# Mutating an antibody Fv against an anti-sigma factor antagonist

The target is an anti-sigma factor antagonist from Bacillota.

Target sequence: MEINAKSADRKLLLELSGEIDHHGARDALRELELAVDAALPARLVLDMTGVTFMDSSGIALILRAQQRMQLLDGSVLVCNVPPQARRVLDAAGVGRLVTIR

Starting Fv, numbered sequentially along each chain: VH: QVQLVQSGAEVKKPGASVKVSCKASGYTFTDYLINWMRQAPGQGLEWMGWIIPDVGKTTYADKFQGRVTFTLDTSISTAYMELSRLRSDDTAVYYCARIPLYRSPVNAFDIWGQGTLVTVSS VL: DVVMTQSPLSLPVTLGQPASISCRSSQSLSVGGGISSLHWYLQKPGQSPQLLIYEGSNRFSGVPDRFSGSGSGTDFTLKISRVEAEDVGVYYCMQTYLQPLTFGQGTKLEIK

A model of the two together, with the target as the first chain:
Amino acid sequence: MEINAKSADRKLLLELSGEIDHHGARDALRELELAVDAALPARLVLDMTGVTFMDSSGIALILRAQQRMQLLDGSVLVCNVPPQARRVLDAAGVGRLVTIR
Amino acid sequence: QVQLVQSGAEVKKPGASVKVSCKASGYTFTDYLINWMRQAPGQGLEWMGWIIPDVGKTTYADKFQGRVTFTLDTSISTAYMELSRLRSDDTAVYYCARIPLYRSPVNAFDIWGQGTLVTVSS
Amino acid sequence: DVVMTQSPLSLPVTLGQPASISCRSSQSLSVGGGISSLHWYLQKPGQSPQLLIYEGSNRFSGVPDRFSGSGSGTDFTLKISRVEAEDVGVYYCMQTYLQPLTFGQGTKLEIK
């Protein structure tokens, strides 16, 4: 699993790719938290175009991102969610906490 | 008054390009995705893709990949759609529409532009 | 792609009578909590589409209460309890669940 970060003017785009599973989730979470703390964004966009698989570890990643953005009084968008990952997020009710497009 | 106002009708020859503008007013431009749709004469609606004004991230429907480009000028709250290598079957009314980027009571395309007729004829 | 299928495609109605439009998706549009990523639009002659119902059953602001949406999963219905002349146009269902975003074929409502 890889994260590509793009930041400008209190906006942070994280492009996620590969498999989001138990194996890489801890490192991905730390990388996400470092990117958010460095940018201190008002707006976070998690782009899942490159995600090929996601299990419950991906739910934890997105919920942690939401928690950190709440502390910054900021907003989170999850976009370009592949079909398999969308069903995982729906089962956990993540759409009630963040916008999924 | 919240509205999206599009540029006027265009007549083009095959092989040319067209650029349609969509100017937003009455709301915070960077709080909404701008989507582009089209409707061929007598036909239904077809989604072309979207642009996230906040970060400039574009997503194109596969059918239009390589021919369409979405751009912005946030200083004037305006989105643009450029379609290149036009064919006669690109003749359609092109629409912009907004949907919220963030949590909102209304998670749908609530405001549409008035439409821009693009006619492609030899 | 999520295929959206409307029926009927043509709907002639006598003024004051009820109308019902069906929309079926090729896969579930449920996002949990009783919410579906399914919306209804009316395109009046010569106009752009306007939102009627969002997320399955929520009536958009300013839409008369004679319009109602129901259904879940893959089967959705738009009902007009008493058709008025201003209701003439083409009705579309639309899903925003998965890309590409897709519309039904449209249902043309006409007054007899």

All structures and binding outcomes here are computer predictions rather than measurements.

1. Is the effect of VH Arg103Trp + VL Gln99His on affinity positive, negative, or null? Negative, by prediction, so the starting design remains the incumbent. In CDR-H3, VH Arg103 hydrogen-bonds to the backbone of target Arg96 and rests against target Leu97. Tryptophan does neither, keeping only a backbone bond to target Thr99, and VH Leu101 loses contact with target Leu77. VL His99 preserves glutamine's hydrogen bond to target Asn80, making the tryptophan the likelier cause, though the pair cannot be separated.

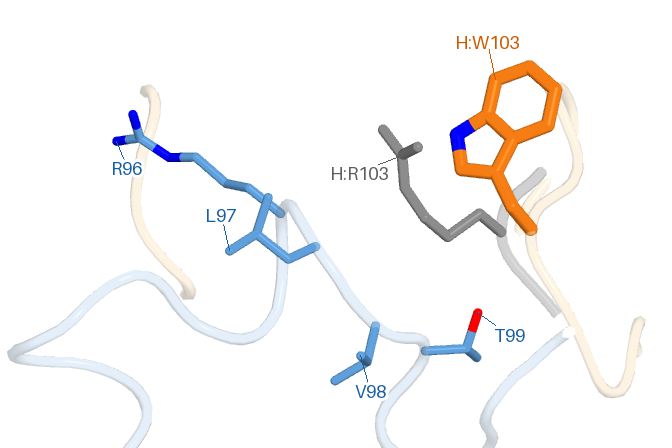
VH Arg103Trp beside target Arg96, Leu97, Val98 and Thr99, with the old side chain gray, the new one orange and target residues blue. The close-ups each come from a single predicted structure, whose polar contacts are dashed; the text counts only contacts that most of the models share.

2. How would VL Val31Thr + VL Leu101Tyr change the interaction with the target? It is predicted to strengthen it, and this mutant becomes the incumbent. In CDR-L1, VL Thr31 only grazes target Arg86 and Asp90, as valine did. In CDR-L3, VL Tyr101 just reaches target Arg101, whereas leucine had no lasting contact. Such faint contacts do not explain the gain.

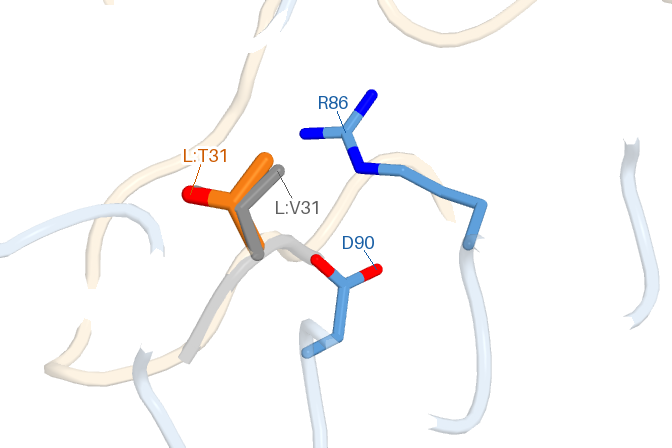
VL Val31Thr near target Arg86 and Asp90.

3. With VL Tyr97Ser, does the binder become less sticky toward the target? Yes, far less sticky in the prediction, and the incumbent stays. This CDR-L3 tyrosine lies against Arg86 and Asp90 on a target helix, hydrogen-bonding to the aspartate and, through its own backbone, to the arginine. Serine is probably too short to cover that surface, but the mutant cannot be placed reliably, so its contacts are unknown.

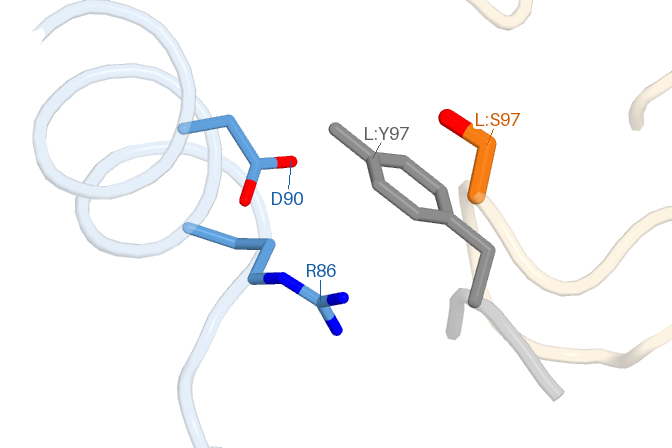
VL Tyr97Ser with target Arg86 and Asp90.

4. What happens to binding when the binder carries VH Thr30Gln + VH Lys57His? Predicted binding deteriorates sharply, and both mutations are dropped. VH Lys57, in CDR-H2, forms salt bridges with target Glu15 and Asp47, while the backbone of VH Thr30, in CDR-H1, bonds to target Arg43. In the mutant the pose shifts: VH His57 meets target Leu63 and Ala92, VH Gln30 has no stable partner, and VH Asp54 loses its salt bridge to target Arg43. Losing the lysine's charge may remove an anchor.

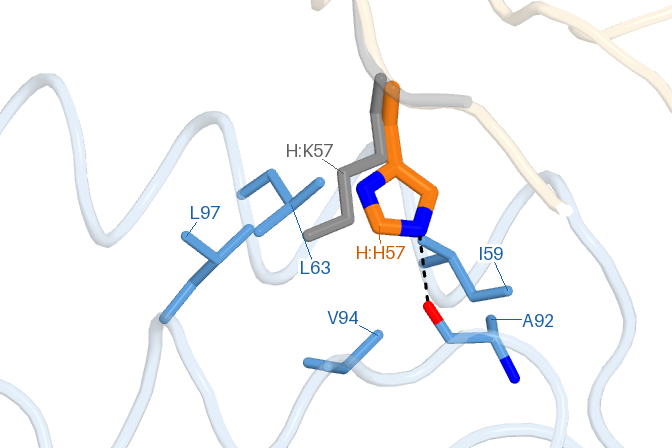
VH Lys57His near target Leu63 and Ala92, with the old binder overlaid on the new pose.

5. Is the effect of VH Arg103Tyr + VL Leu98Asp on affinity positive, negative, or null? Strongly negative, as computed, so the incumbent holds. VH Tyr103 keeps the backbone bond to target Thr99, arginine's only steady contact in this incumbent. In CDR-L3, VL Leu98 leans on target Pro83, whereas aspartate finds no regular partner. Trading a hydrophobic contact for an unpaired charge is plausibly costly, although the aromatic ring at VH 103 may contribute.

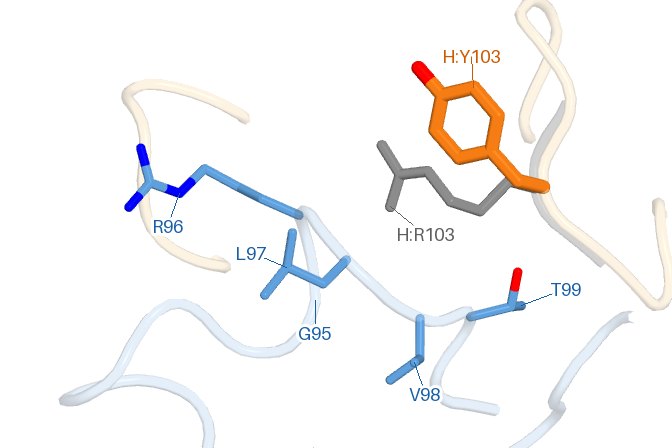
VH Arg103Tyr beside target Gly95 through Thr99.

6. How would VH Asp54Ser + VH Tyr102Arg change the interaction? It is expected to weaken it greatly, and neither mutation is kept. VH Asp54, in CDR-H2, pairs with target Lys11 and Arg43, and VH Tyr102, in CDR-H3, lies across target Arg43, Ser75, Val76 and Leu77. The mutant yields no dependable pose. Removing an acid and adding a base beside this positive patch probably turns attraction into repulsion, while also sacrificing the ring's packing.

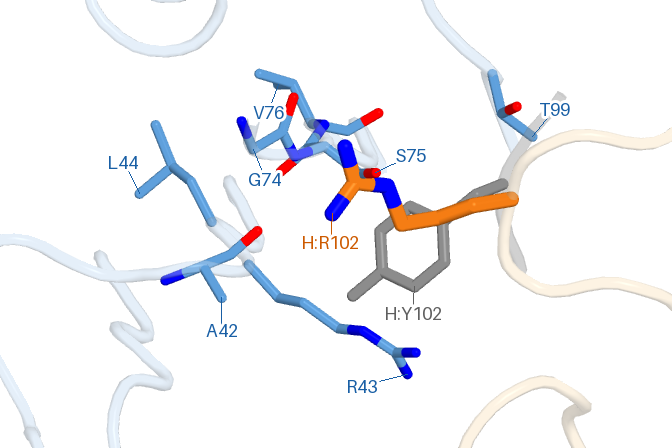
VH Tyr102Arg overlaid on the earlier design's pose, near target Arg43, Ser75, Val76 and Thr99.

7. With VH Arg103Gln + VL Gly33Pro, does the binder become less sticky? No, it is predicted to become stickier, and this mutant is the new incumbent. VH Gln103 retains the backbone bond to target Thr99, adds hydrogen bonds to the backbones of target Gly95 and Val98, and nestles against target Leu97 and Val98. VH Tyr102 also gains a backbone bond to target Thr99. Neither residue at VL 33 steadily engages the target, so the contacts point to glutamine, though proline might help by stiffening CDR-L1.

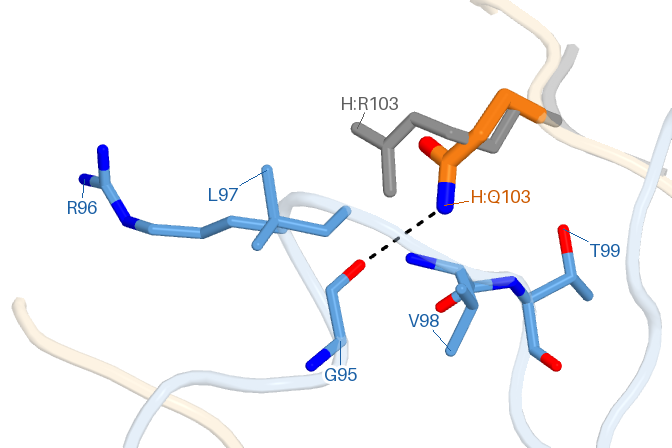
VH Arg103Gln beside target Gly95 through Thr99.

8. What happens to binding with VH Lys57His + VL Tyr101Trp? Modelled binding falls steeply, leaving the incumbent in place. VH His57 touches target Leu13 and hydrogen-bonds to target Asp47, but both of lysine's salt bridges vanish, as do two CDR-H3 hydrogen bonds. VL Trp101 merely brushes target Arg101, like the tyrosine before it. Histidine, shorter and mostly neutral, seems a poor substitute for lysine between two acids.

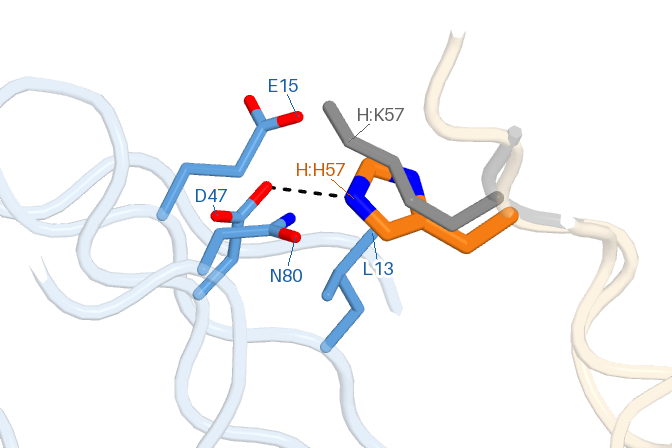
VH Lys57His with target Leu13, Glu15, Asp47 and Asn80.

9. Is the effect of VH Gln103Gly on affinity positive, negative, or null? The predicted effect is strongly negative, so glutamine stays. Glycine gives up every contact with target Gly95, Leu97, Val98 and Thr99 and only skims target Arg101. Neighboring VH Tyr102 loses its contact with target Arg43 and its backbone bond to target Thr99, and new contacts elsewhere in the loop do not compensate. A side chain here probably both supplies packing and steadies CDR-H3.

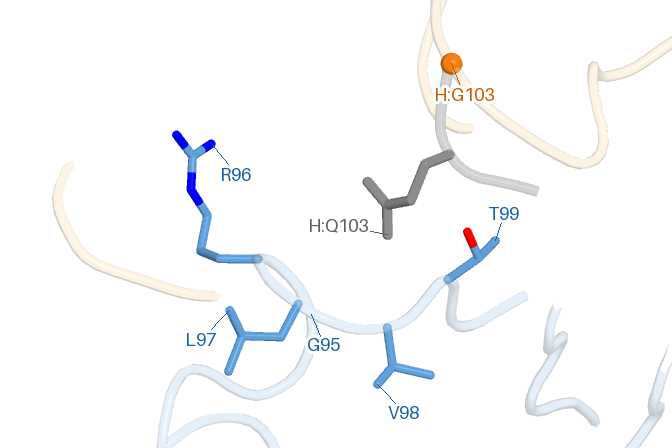
VH Gln103Gly beside target Gly95 through Thr99.

10. How would VH Lys57Tyr + VH Pro100Gln change the interaction? It would weaken it greatly, by prediction, and the incumbent stands. VH Tyr57 hydrogen-bonds to target Glu15 and Asp47 and contacts target Leu13, but forms no salt bridges. VH Gln100 keeps proline's backbone bond to target Arg101, while VH Tyr102 loses its own to target Thr99. Neutral hydrogen bonds apparently cannot replace the charge pairing, though removing proline may also loosen CDR-H3.

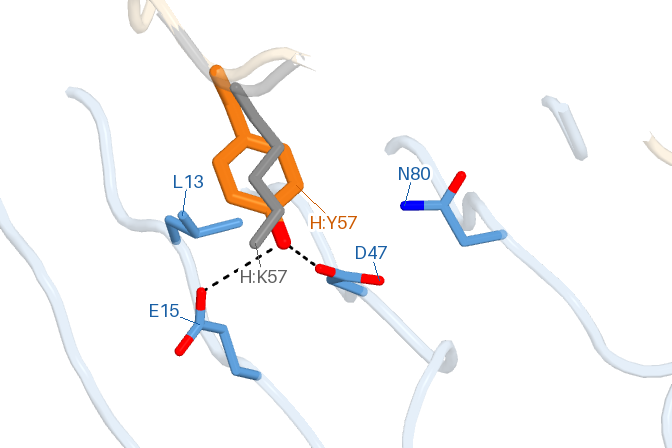
VH Lys57Tyr with target Leu13, Glu15, Asp47 and Asn80.

11. With VH Thr30Val + VL Tyr101Leu, does the binder become less sticky? No, it is computed to be about equally sticky, and the incumbent is retained. VH Val30 loses threonine's backbone bond to target Arg43, and the restored VL leucine gives up a glancing contact with target Arg101. CDR-H3 sheds three hydrogen bonds but gains contacts with target Arg101, and VH Val55 reaches target Leu13. These changes may offset one another, and neither mutated position looks essential.

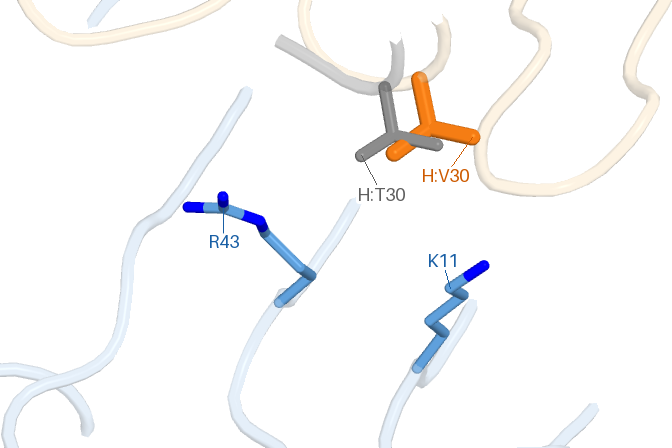
VH Thr30Val near target Lys11 and Arg43.

12. What happens to binding when the binder carries VH Leu101Ala? Predicted binding improves greatly, and this mutant takes over as the incumbent. The CDR-H3 leucine sits against target Leu77, whereas alanine hardly reaches target Leu77 or Thr99. In CDR-H2, however, VH Ile52 now meets target Leu77 and Cys79, and VH Val55 meets target Leu13, although VH Leu33 parts from target Arg101. The smaller side chain may let CDR-H2 settle closer to the target's hydrophobic strands.

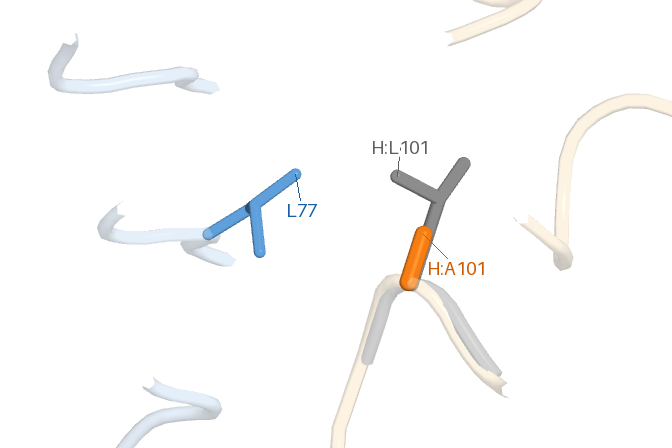
VH Leu101Ala next to target Leu77.

13. Is the effect of VH Gln103Ile on affinity positive, negative, or null? Essentially null in the prediction, so the incumbent continues. Isoleucine lacks glutamine's side-chain hydrogen bonds to target Gly95, Val98 and Thr99, yet still fits against target Leu97 and Val98 and keeps the backbone bond to target Thr99. Hydrophobic packing appears to make up for the missing polar contacts.

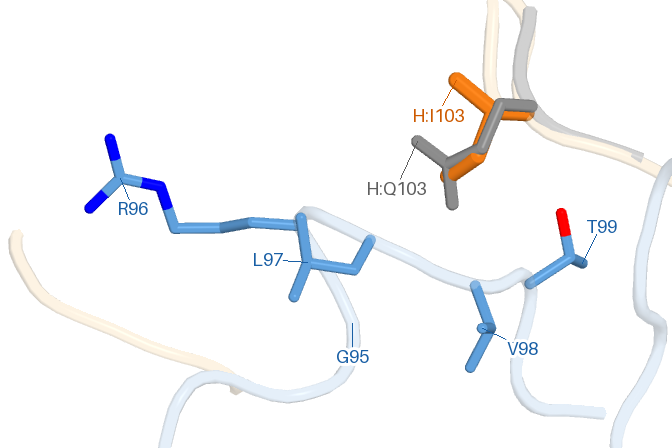
VH Gln103Ile beside target Gly95 through Thr99.

14. How would VH Gln103Leu change the interaction? It is expected to leave it much the same, and glutamine again stays. Leucine also forgoes the side-chain hydrogen bonds, but lies along target Arg96, Leu97 and Val98 with the backbone bond to target Thr99 intact. Taken with the other mutants at this position, this suggests that a medium-sized side chain matters more than polarity.

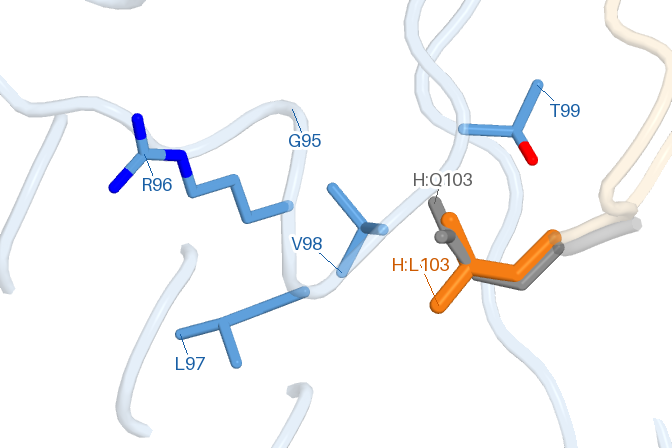
VH Gln103Leu beside target Gly95 through Thr99.

15. With VH Ile99Leu + VL Tyr97Arg, does the binder become less sticky? No, it is about equally sticky as modelled, and neither mutation is adopted. In CDR-H3, VH Leu99 contacts target Arg101 as isoleucine did. VL Arg97 keeps tyrosine's packing and backbone bond with target Arg86 and forms a salt bridge with target Asp90, a benefit perhaps cancelled by repulsion from target Arg86. Elsewhere, VL Thr31 gains contact with target Asp90, and VH Gln103 loses its bond to target Val98.

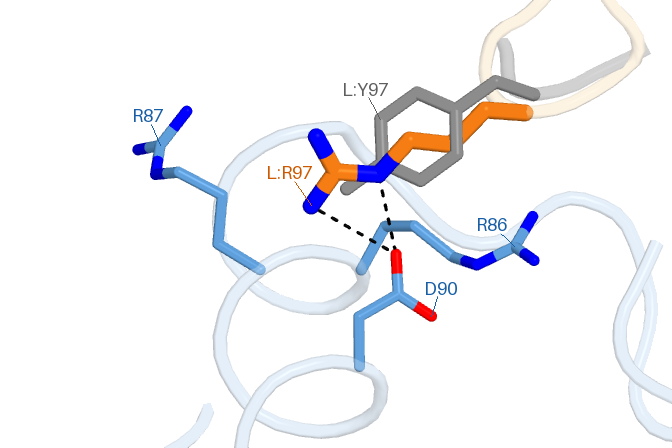
VL Tyr97Arg with target Arg86, Arg87 and Asp90.

The best design overall is mutant 12, which is predicted to bind far better than the start. It carries VH Leu101Ala + VH Arg103Gln + VL Val31Thr + VL Gly33Pro + VL Leu101Tyr.

Final sequence: VH: QVQLVQSGAEVKKPGASVKVSCKASGYTFTDYLINWMRQAPGQGLEWMGWIIPDVGKTTYADKFQGRVTFTLDTSISTAYMELSRLRSDDTAVYYCARIPAYQSPVNAFDIWGQGTLVTVSS VL: DVVMTQSPLSLPVTLGQPASISCRSSQSLSTGPGISSLHWYLQKPGQSPQLLIYEGSNRFSGVPDRFSGSGSGTDFTLKISRVEAEDVGVYYCMQTYLQPYTFGQGTKLEIK

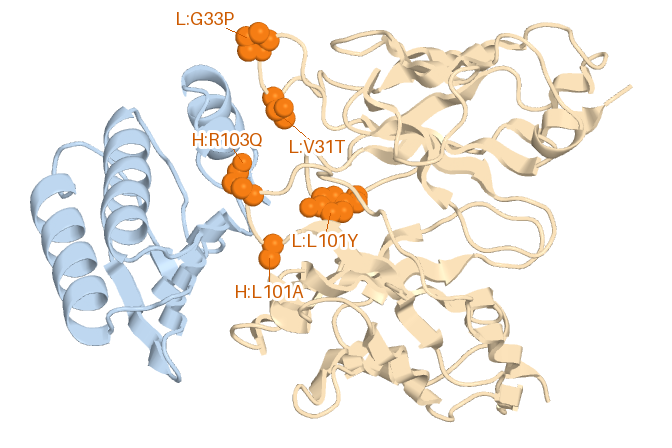
The whole final complex, with the target pale blue, the binder pale orange and side chains that differ from the start as orange spheres.

Against this target, the predictions favor complementary charges in CDR-H2: lysine at VH 57 for target Glu15 and Asp47, and aspartate at VH 54 for target Lys11 and Arg43. They also favor keeping the ring of VH Tyr102 on the target's strands and the hydrophobic VL Leu98 against target Pro83, although the evidence for all four comes from paired mutations.

Single mutations support a small residue at VH 101, which seems to let VH Ile52 and Val55 pack more fully, and a medium one, such as glutamine, isoleucine or leucine, at VH 103. VL 97 appears to need a side chain long enough to span target Arg86 and Asp90, such as tyrosine or arginine. The predictions disfavor glycine at VH 103 and serine at VL 97 and, less certainly, aromatic rings at VH 103, an acid at VL 98, a base at VH 102 and the loss of either CDR-H2 charge.